# Reading side-chain swaps in a minibinder for a DUF4268 protein

A glycine ends the target chain, offering a binder backbone atoms but no side chain. It sits at the edge of a mostly helical site with an exposed leucine and several acidic residues. The target is a DUF4268 domain-containing protein from Alphaproteobacteria, and its partner is a 93-residue minibinder.

Target sequence: MTDDLQRYLQVFAQKATAAGLPVRNPGSNWVPLTPLARGSHVSLSVARNQIQVNLNNDDDADRTKFELLHADRAAVEKEVGEGLTWEKKDGRKKTSVRATMDAGYGDREWDAQHEWALRMISRFQRSFGTRLG

Starting binder: MSREERRRAFEEHRREFRRRVREVRNPRARADGEELSRFMESIDADSLTVEIISEIQARGMELLRKYKGDERLREILIKQLVAMARLRRAIEA

Folding the sequences together gives this model.
Amino acid sequence: MTDDLQRYLQVFAQKATAAGLPVRNPGSNWVPLTPLARGSHVSLSVARNQIQVNLNNDDDADRTKFELLHADRAAVEKEVGEGLTWEKKDGRKKTSVRATMDAGYGDREWDAQHEWALRMISRFQRSFGTRLG
Amino acid sequence: MSREERRRAFEEHRREFRRRVREVRNPRARADGEELSRFMESIDADSLTVEIISEIQARGMELLRKYKGDERLREILIKQLVAMARLRRAIEA
């Protein structure tokens, strides 16, 4: 983990904790939240030029969670405020839903990125939590 | 969504769920679906809470996992769960 990425994640985690979000300890390039339901959690992933807020369904081999959420896709995207990437891959038990911002720790506007991430995480927690909880 | 609108939506949905579950061909799946239907019928629609909706969601998810190969029951349950999530959001608003 680079010095810049480490600082980025630590500042973000401090802001998220101050905002009342249930963050867990940062990994090398990401910050996971406490699961909103068994096997499902929200995270921020950070690259030099891109960040992602993800719903991670780690226990979704039979796609039950993915299909339930996708059946209400239009309402989910309206609640979140933008279109999302809906991902399932054959042979993987994980499914995910993702929002992406084309900026990362290599860019100057860390505060704007953190603010976007906090908003998006909050929307993910509410929207997916009411559906999976 | 007003309290009156939530009540009417819940009543309509539980009535439709009861009707459609009777059409499920697998006897074990039908019996479990009918048990969920009876649970929903036992709820006072004027007193919906997040906790009651959450219990319906949990039971519906359990049946989805148990009967993932039953396309008819799967369709019925997904429609129910989408409706319950909408009601839960309306209560929390």
């Amino acid at each position: 983990m680079t010095d810049d990425l480490q600082r980025y994640l630590q500042v973000f985690a401090q802001k998220a904790t101050a905002a009342g979000l249930p963050v867990r300890n940062p990994g090398s390039n990401w910050v996971p939240l406490t699961p909103l339901a068994r096997g499902s959690h929200v995270s921020l992933s950070v690259a030099r030029n891109q960040i992602q807020v993800n719903l991670n369904n780690d226990d979704d081999a039979d796609r039950t969670k993915f299909e339930l959420l996708h059946a209400d896709r239009a309402a989910v995207e309206k609640e979140v405020g933008e279109g999302l990437t809906w991902e399932k891959k054959d042979g993987r038990k994980k499914t995910s839903v993702r929002a992406t911002m084309d900026a990362g720790y290599g860019d100057r506007e860390w505060d704007a990125q953190h603010e976007w991430a906090l908003r998006m995480i909050s929307r993910f927690q509410r929207s997916f939590g009411t559906r999976l909880g | 969504m007003s309290r009156e609108e939530r009540r009417r939506a819940f009543e309509e949905h539980r009535r439709e769920f009861r009707r459609r579950v009777r059409e499920v061909r697998n006897p074990r799946a039908r019996a479990d679906g009918e048990e969920l239907s009876r649970f929903m019928e036992s709820i006072d629609a004027d007193s919906l809470t997040v906790e009651i909706i959450s219990e319906i969601q949990a039971r519906g998810m359990e049946l989805l996992r148990k009967y993932k190969g039953d396309e008819r029951l799967r369709e019925i349950l997904i429609k129910q769960l989408v409706a319950m999530a909408r009601l839960r959001r309306a209560i929390e608003a």

All structures and binding effects here are computed predictions, not laboratory measurements.

Binder helices 3 and 4 face the site. Each variant is built on and compared with the baseline, the best design so far. Residues belong to the binder unless marked as the target's.

## 1. I78->M

I78 in helix 4 grazes target L68 and A71. Does methionine here make a weaker binder?

Prediction: Yes, much weaker. No reliable pose emerges, so its contacts are unknown. The longer, unbranched chain may fit poorly. I78 stays.

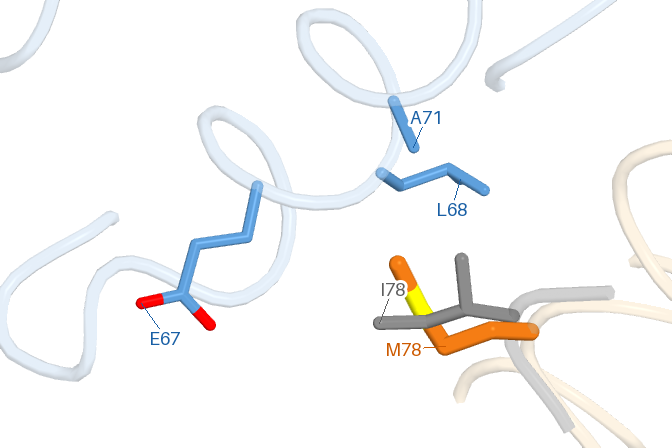
I78->M near target E67, L68 and A71, with the old side chain gray, the new one orange and target residues blue. The close-ups each come from a single predicted structure, whose polar contacts are dashed; only those that persist from model to model count as bonds in the text.

## 2. R88->K

R88 in helix 4 rests against target T130. Does lysine tighten or loosen the modelled complex?

Prediction: Neither; it is about unchanged. K88 also lies against target T130, suggesting that either long, positive side chain serves. The baseline stands.

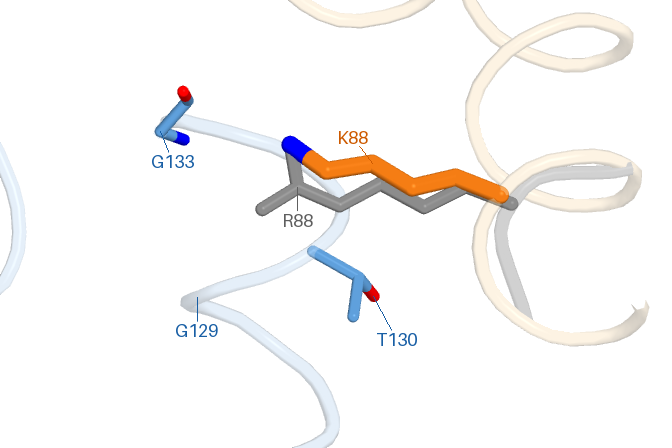
R88->K beside target G129, T130 and G133.

## 3. M61->F + D70->Q

M61 in helix 3 leans on target L68, while loop residue D70 has no lasting target contact. If we make both swaps, do we lose affinity?

Prediction: No, affinity is roughly kept. F61 meets target L68 and L132, and R74 gains hydrogen bonds to target T64 and the D62 backbone. K68 leaves target D62, so gains and losses may cancel. Neither swap is retained.

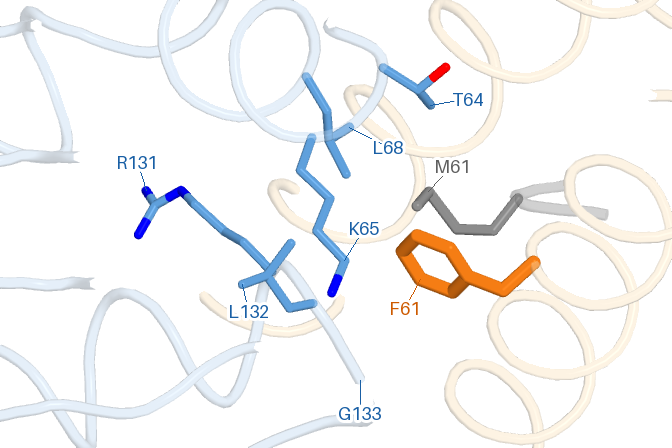
M61->F among target T64, K65, L68 and L132.

## 4. E92->L

E92, near the end of helix 4, only brushes target T130. Does the leucine variant bind less or more avidly than the baseline?

Prediction: Far more avidly. L92 lightly touches target R126 and T130, and R88 gains a hydrogen bond to the target G133 backbone. Leucine's own contacts explain little, but removing a charge may help this helix end settle. This becomes the baseline.

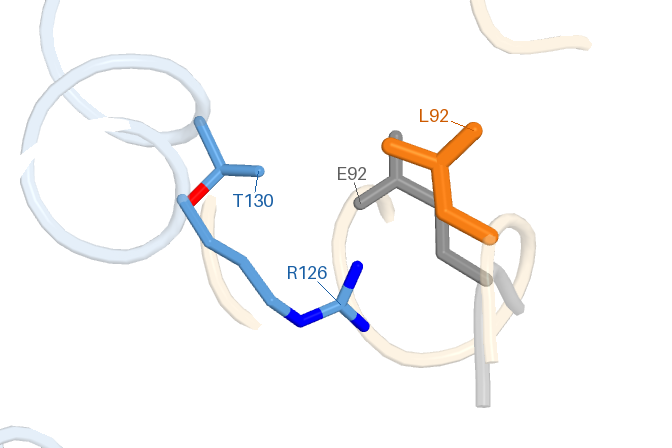
E92->L beside target R126 and T130.

## 5. R88->A

R88 now contacts target T130 and bonds to the target G133 backbone. Does alanine give better affinity than the baseline has?

Prediction: No, far poorer affinity. A88 makes no stable target contact. Since lysine is tolerated, the position probably needs reach and a positive, hydrogen-bonding tip. R88 stays.

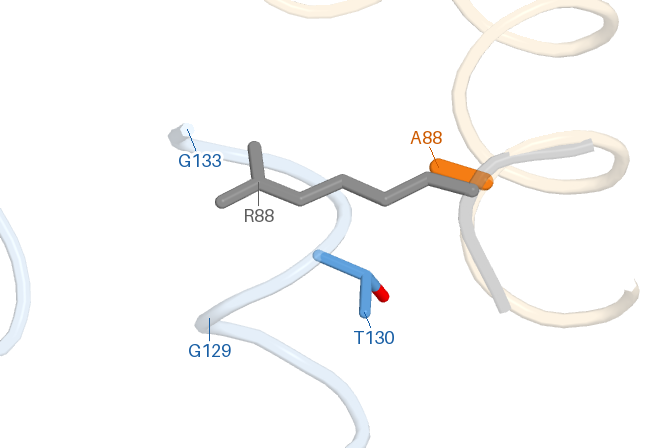
R88->A near target G129, T130 and G133.

## 6. I78->N + A93->M

I78 skims target L68 and A71, and the terminal A93 skims target R126. Do these swaps strengthen, weaken or preserve binding?

Prediction: They weaken it greatly. The binder cannot be placed with confidence. The earlier methionine result makes losing I78 the likelier cause, though M93 may contribute. Both are dropped.

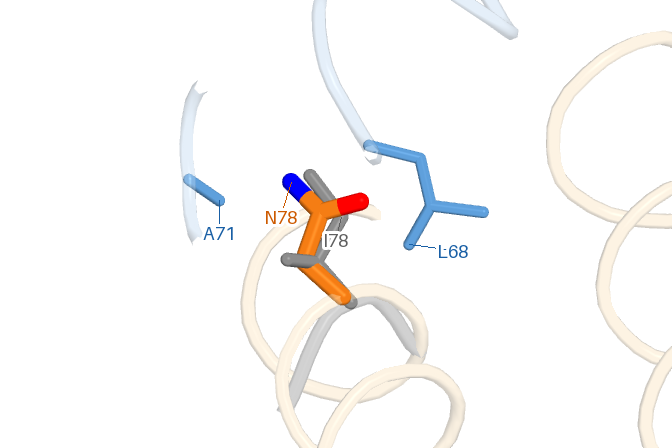
I78->N, with the variant laid onto the earlier design's pose, near target L68 and A71.

## 7. L64->F + R65->Q

In helix 3, L64 and R65 both press against target T64. R65 also forms a salt bridge with target D62, close to the positive target K65. Does this pair of swaps make a weaker binder?

Prediction: Yes, a far weaker one. There is no dependable pose to inspect. Crowding by the ring and loss of charge pairing are both plausible causes. The baseline stands.

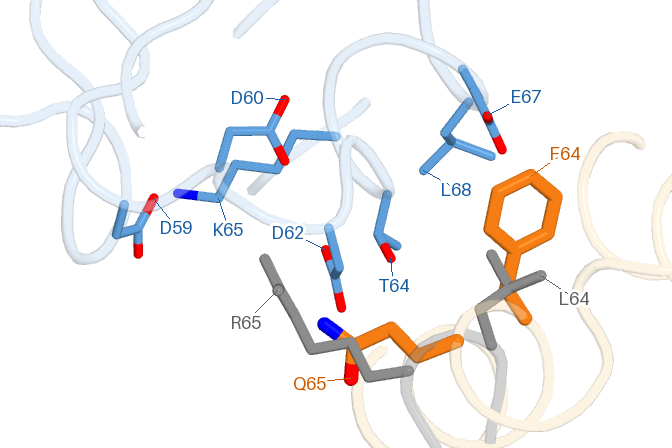
L64->F + R65->Q near target D60, D62, T64, K65 and L68.

## 8. R89->H

R89 in helix 4 lies against target E79 and T130, near target R131. It makes a salt bridge with that glutamate and a backbone hydrogen bond to target R126. Does histidine tighten or loosen the modelled complex?

Prediction: It loosens it greatly. H89 hydrogen-bonds to target E79 and T130 and touches target R131, but its salt bridge is gone, and contacts shift along helix 3. Shorter, mostly neutral histidine seems a poor substitute, even with R86 now pairing with target D72. R89 stays.

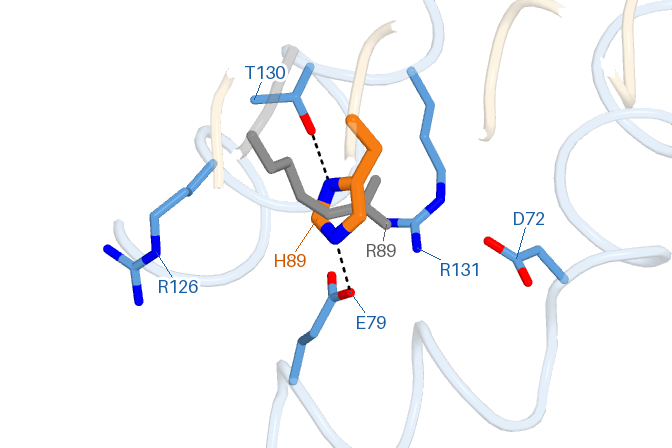
R89->H among target D72, E79, R126, T130 and R131.

## 9. D70->E + Q80->A

Neither D70 in the loop nor Q80 in helix 4 holds a target contact. If we swap both, do we lose affinity?

Prediction: No, we gain it. The new residues also stay off the target, but K68 gains a salt bridge with target D62. The effect may be indirect, through loop geometry or alanine's preference for helices, and neither swap can be credited alone. Both enter the baseline.

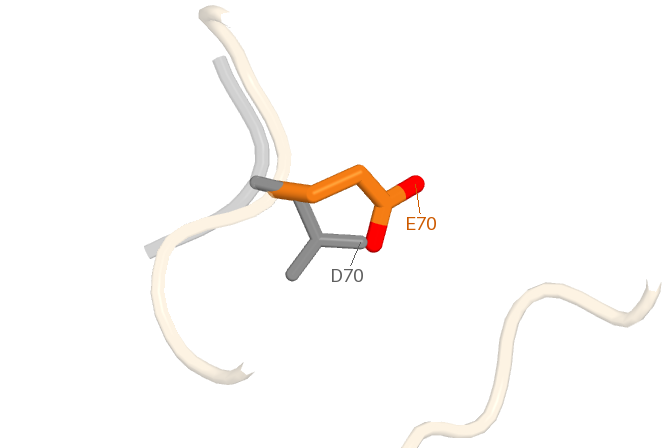
D70->E, with no target residue close enough to draw.

## 10. R65->A + R86->N

R65 now forms salt bridges with target D60 and D62 and rests on target T64. R86 in helix 4 has no persistent partner in this baseline. Does the variant bind less or more avidly?

Prediction: Much less avidly. A65 only grazes target D62 and T64, and N86 finds no partner. Losing charge pairing with the target's acidic loop is the likely cause, although the swaps are not separated. Neither is kept.

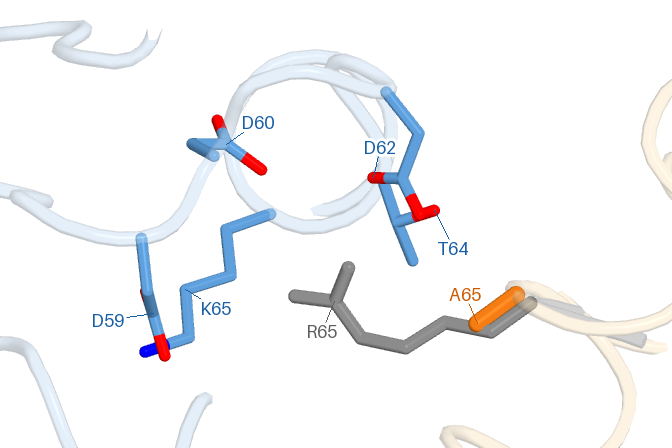
R65->A near target D59, D60, D62 and T64.

## 11. I52->Q + R88->K

I52 in helix 3 makes no regular target contact, while R88 engages target T130 and the G133 backbone. Do these swaps give better affinity than the baseline has?

Prediction: Yes, better affinity. K88 preserves arginine's contacts and Q52 adds none, so contacts do not explain the gain. Lysine alone is neutral in an earlier background, which hints at a role for Q52 without proving it. Both are carried forward.

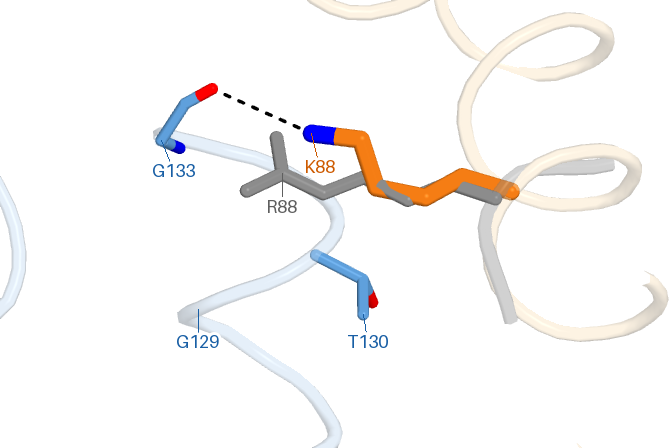
R88->K alongside target G129, T130 and G133.

## 12. Q57->L + L81->I

Q57 in helix 3 hydrogen-bonds to the target T130 backbone, and L81 in helix 4 sits against target L68. Do the swaps strengthen, weaken or preserve binding?

Prediction: They weaken it sharply. I81 still meets target L68, but L57 merely brushes target T130, and R65 loses its salt bridges. Leucine's inability to form a side-chain hydrogen bond may be responsible, as may the altered branching at 81. The baseline stands.

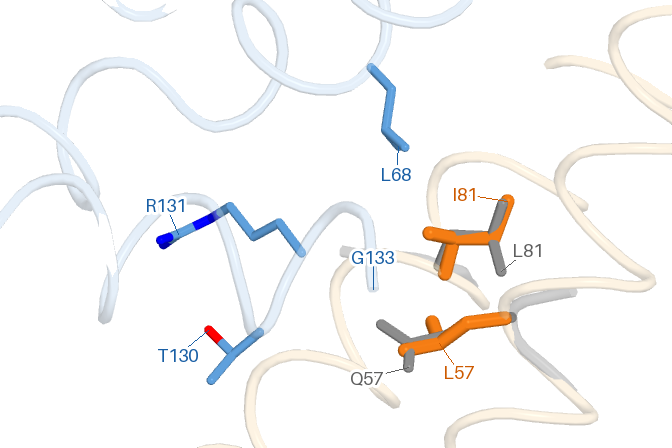
Q57->L + L81->I near target L68, T130, R131 and G133.

## 13. I78->A + L92->E

I78 now rests against target E67, and L92 lightly touches target T130. Does this change make a weaker binder?

Prediction: Yes, far weaker. A78 scarcely reaches target L68, and E92 remains marginal at target T130. R65 loses its bridge to target D60, and R89 its hydrogen bond to target T130. Both swaps probably hurt, given the single swaps at these positions. Both are dropped.

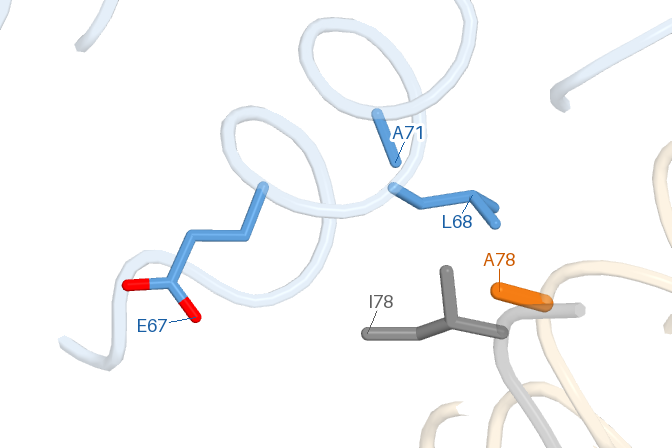
I78->A beside target E67, L68 and A71.

## 14. R65->Q + R89->Y

R65 pairs with target D60 and D62. R89 now pairs with target D72 and E79 and hydrogen-bonds to target T130. Do the swaps tighten or loosen the modelled complex?

Prediction: They loosen it greatly. Q65 lies against target T64, and Y89 against target E79 and R126, but neither can form salt bridges. Packing apparently cannot replace charge pairing here. Both arginines stay.

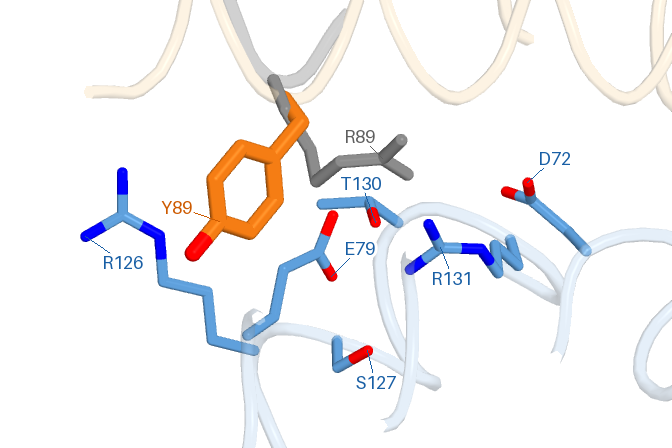
R89->Y among target D72, E79, R126 and T130.

## 15. M61->L + L73->F

M61 now only skims target T64, K65, L68 and L132, and L73 in helix 4 holds no target contact. If we make these swaps, do we lose affinity?

Prediction: No, it stays about level. L61 grazes target T64, and R65 gains a hydrogen bond to the target D59 backbone. With phenylalanine also tolerated, position 61 seems to accept varied hydrophobic shapes. The baseline is unchanged.

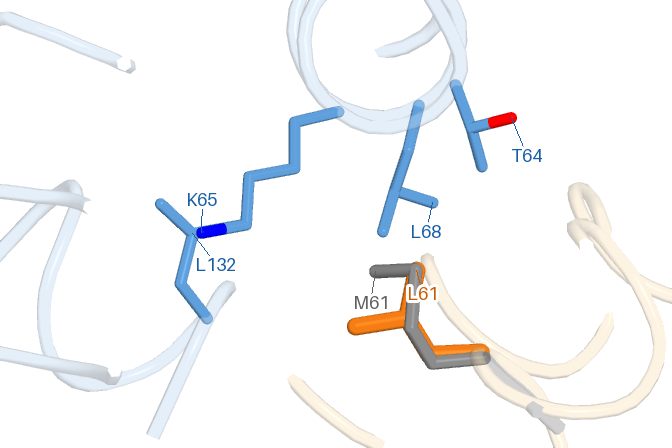
M61->L near target T64, K65, L68 and L132.

## 16. Q52->E + K68->P

Q52 has no steady target partner, while loop residue K68 forms a salt bridge with target D62. Does the variant bind less or more avidly?

Prediction: About equally avidly. Neither new residue engages the target. R65 gains a hydrogen bond to the target D59 backbone and is no longer close to target K65, which may offset the lost bridge. Neither swap is adopted.

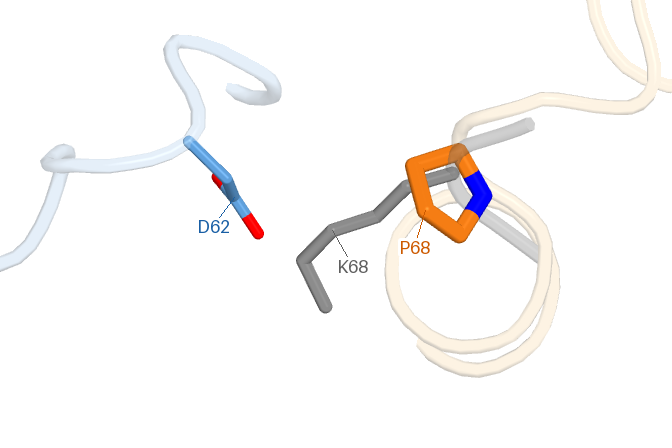
K68->P beside target D62.

## What this target wants from a binder

The best design is variant 11, carrying I52->Q + D70->E + Q80->A + R88->K + E92->L. It is predicted to bind far better than the start, with a confidently modelled interface.

Final binder: MSREERRRAFEEHRREFRRRVREVRNPRARADGEELSRFMESIDADSLTVEQISEIQARGMELLRKYKGEERLREILIKALVAMARLKRAILA

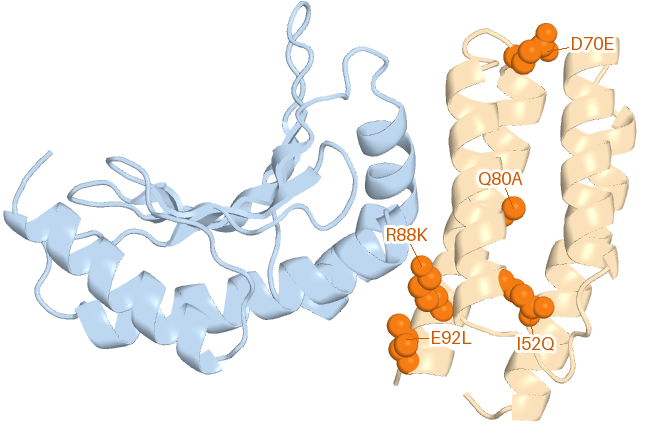
The whole final complex, with the target pale blue, the binder pale orange and side chains that differ from the start as orange spheres.

The predictions favor arginines facing the target's acidic patches: R65 for target D60 and D62, and R89 for target D72 and E79. R74 adds a salt bridge to target E67, while the one from K68 appears dispensable. Near the target's chain end, they favor hydrogen-bond donors that reach its backbone: Q57 for target T130, and lysine or arginine at 88 for target G133.

Between these anchors, the preferred design keeps aliphatic side chains, with L64 on target T64, I78 on target E67 and L81 on target L68, supported by V82 and A85. Leucine is favored over glutamate at 92, and position 61 is permissive. The predictions argue against neutral replacements at 65 or 89, a short side chain at 88, and replacing I78, however light its contacts first look.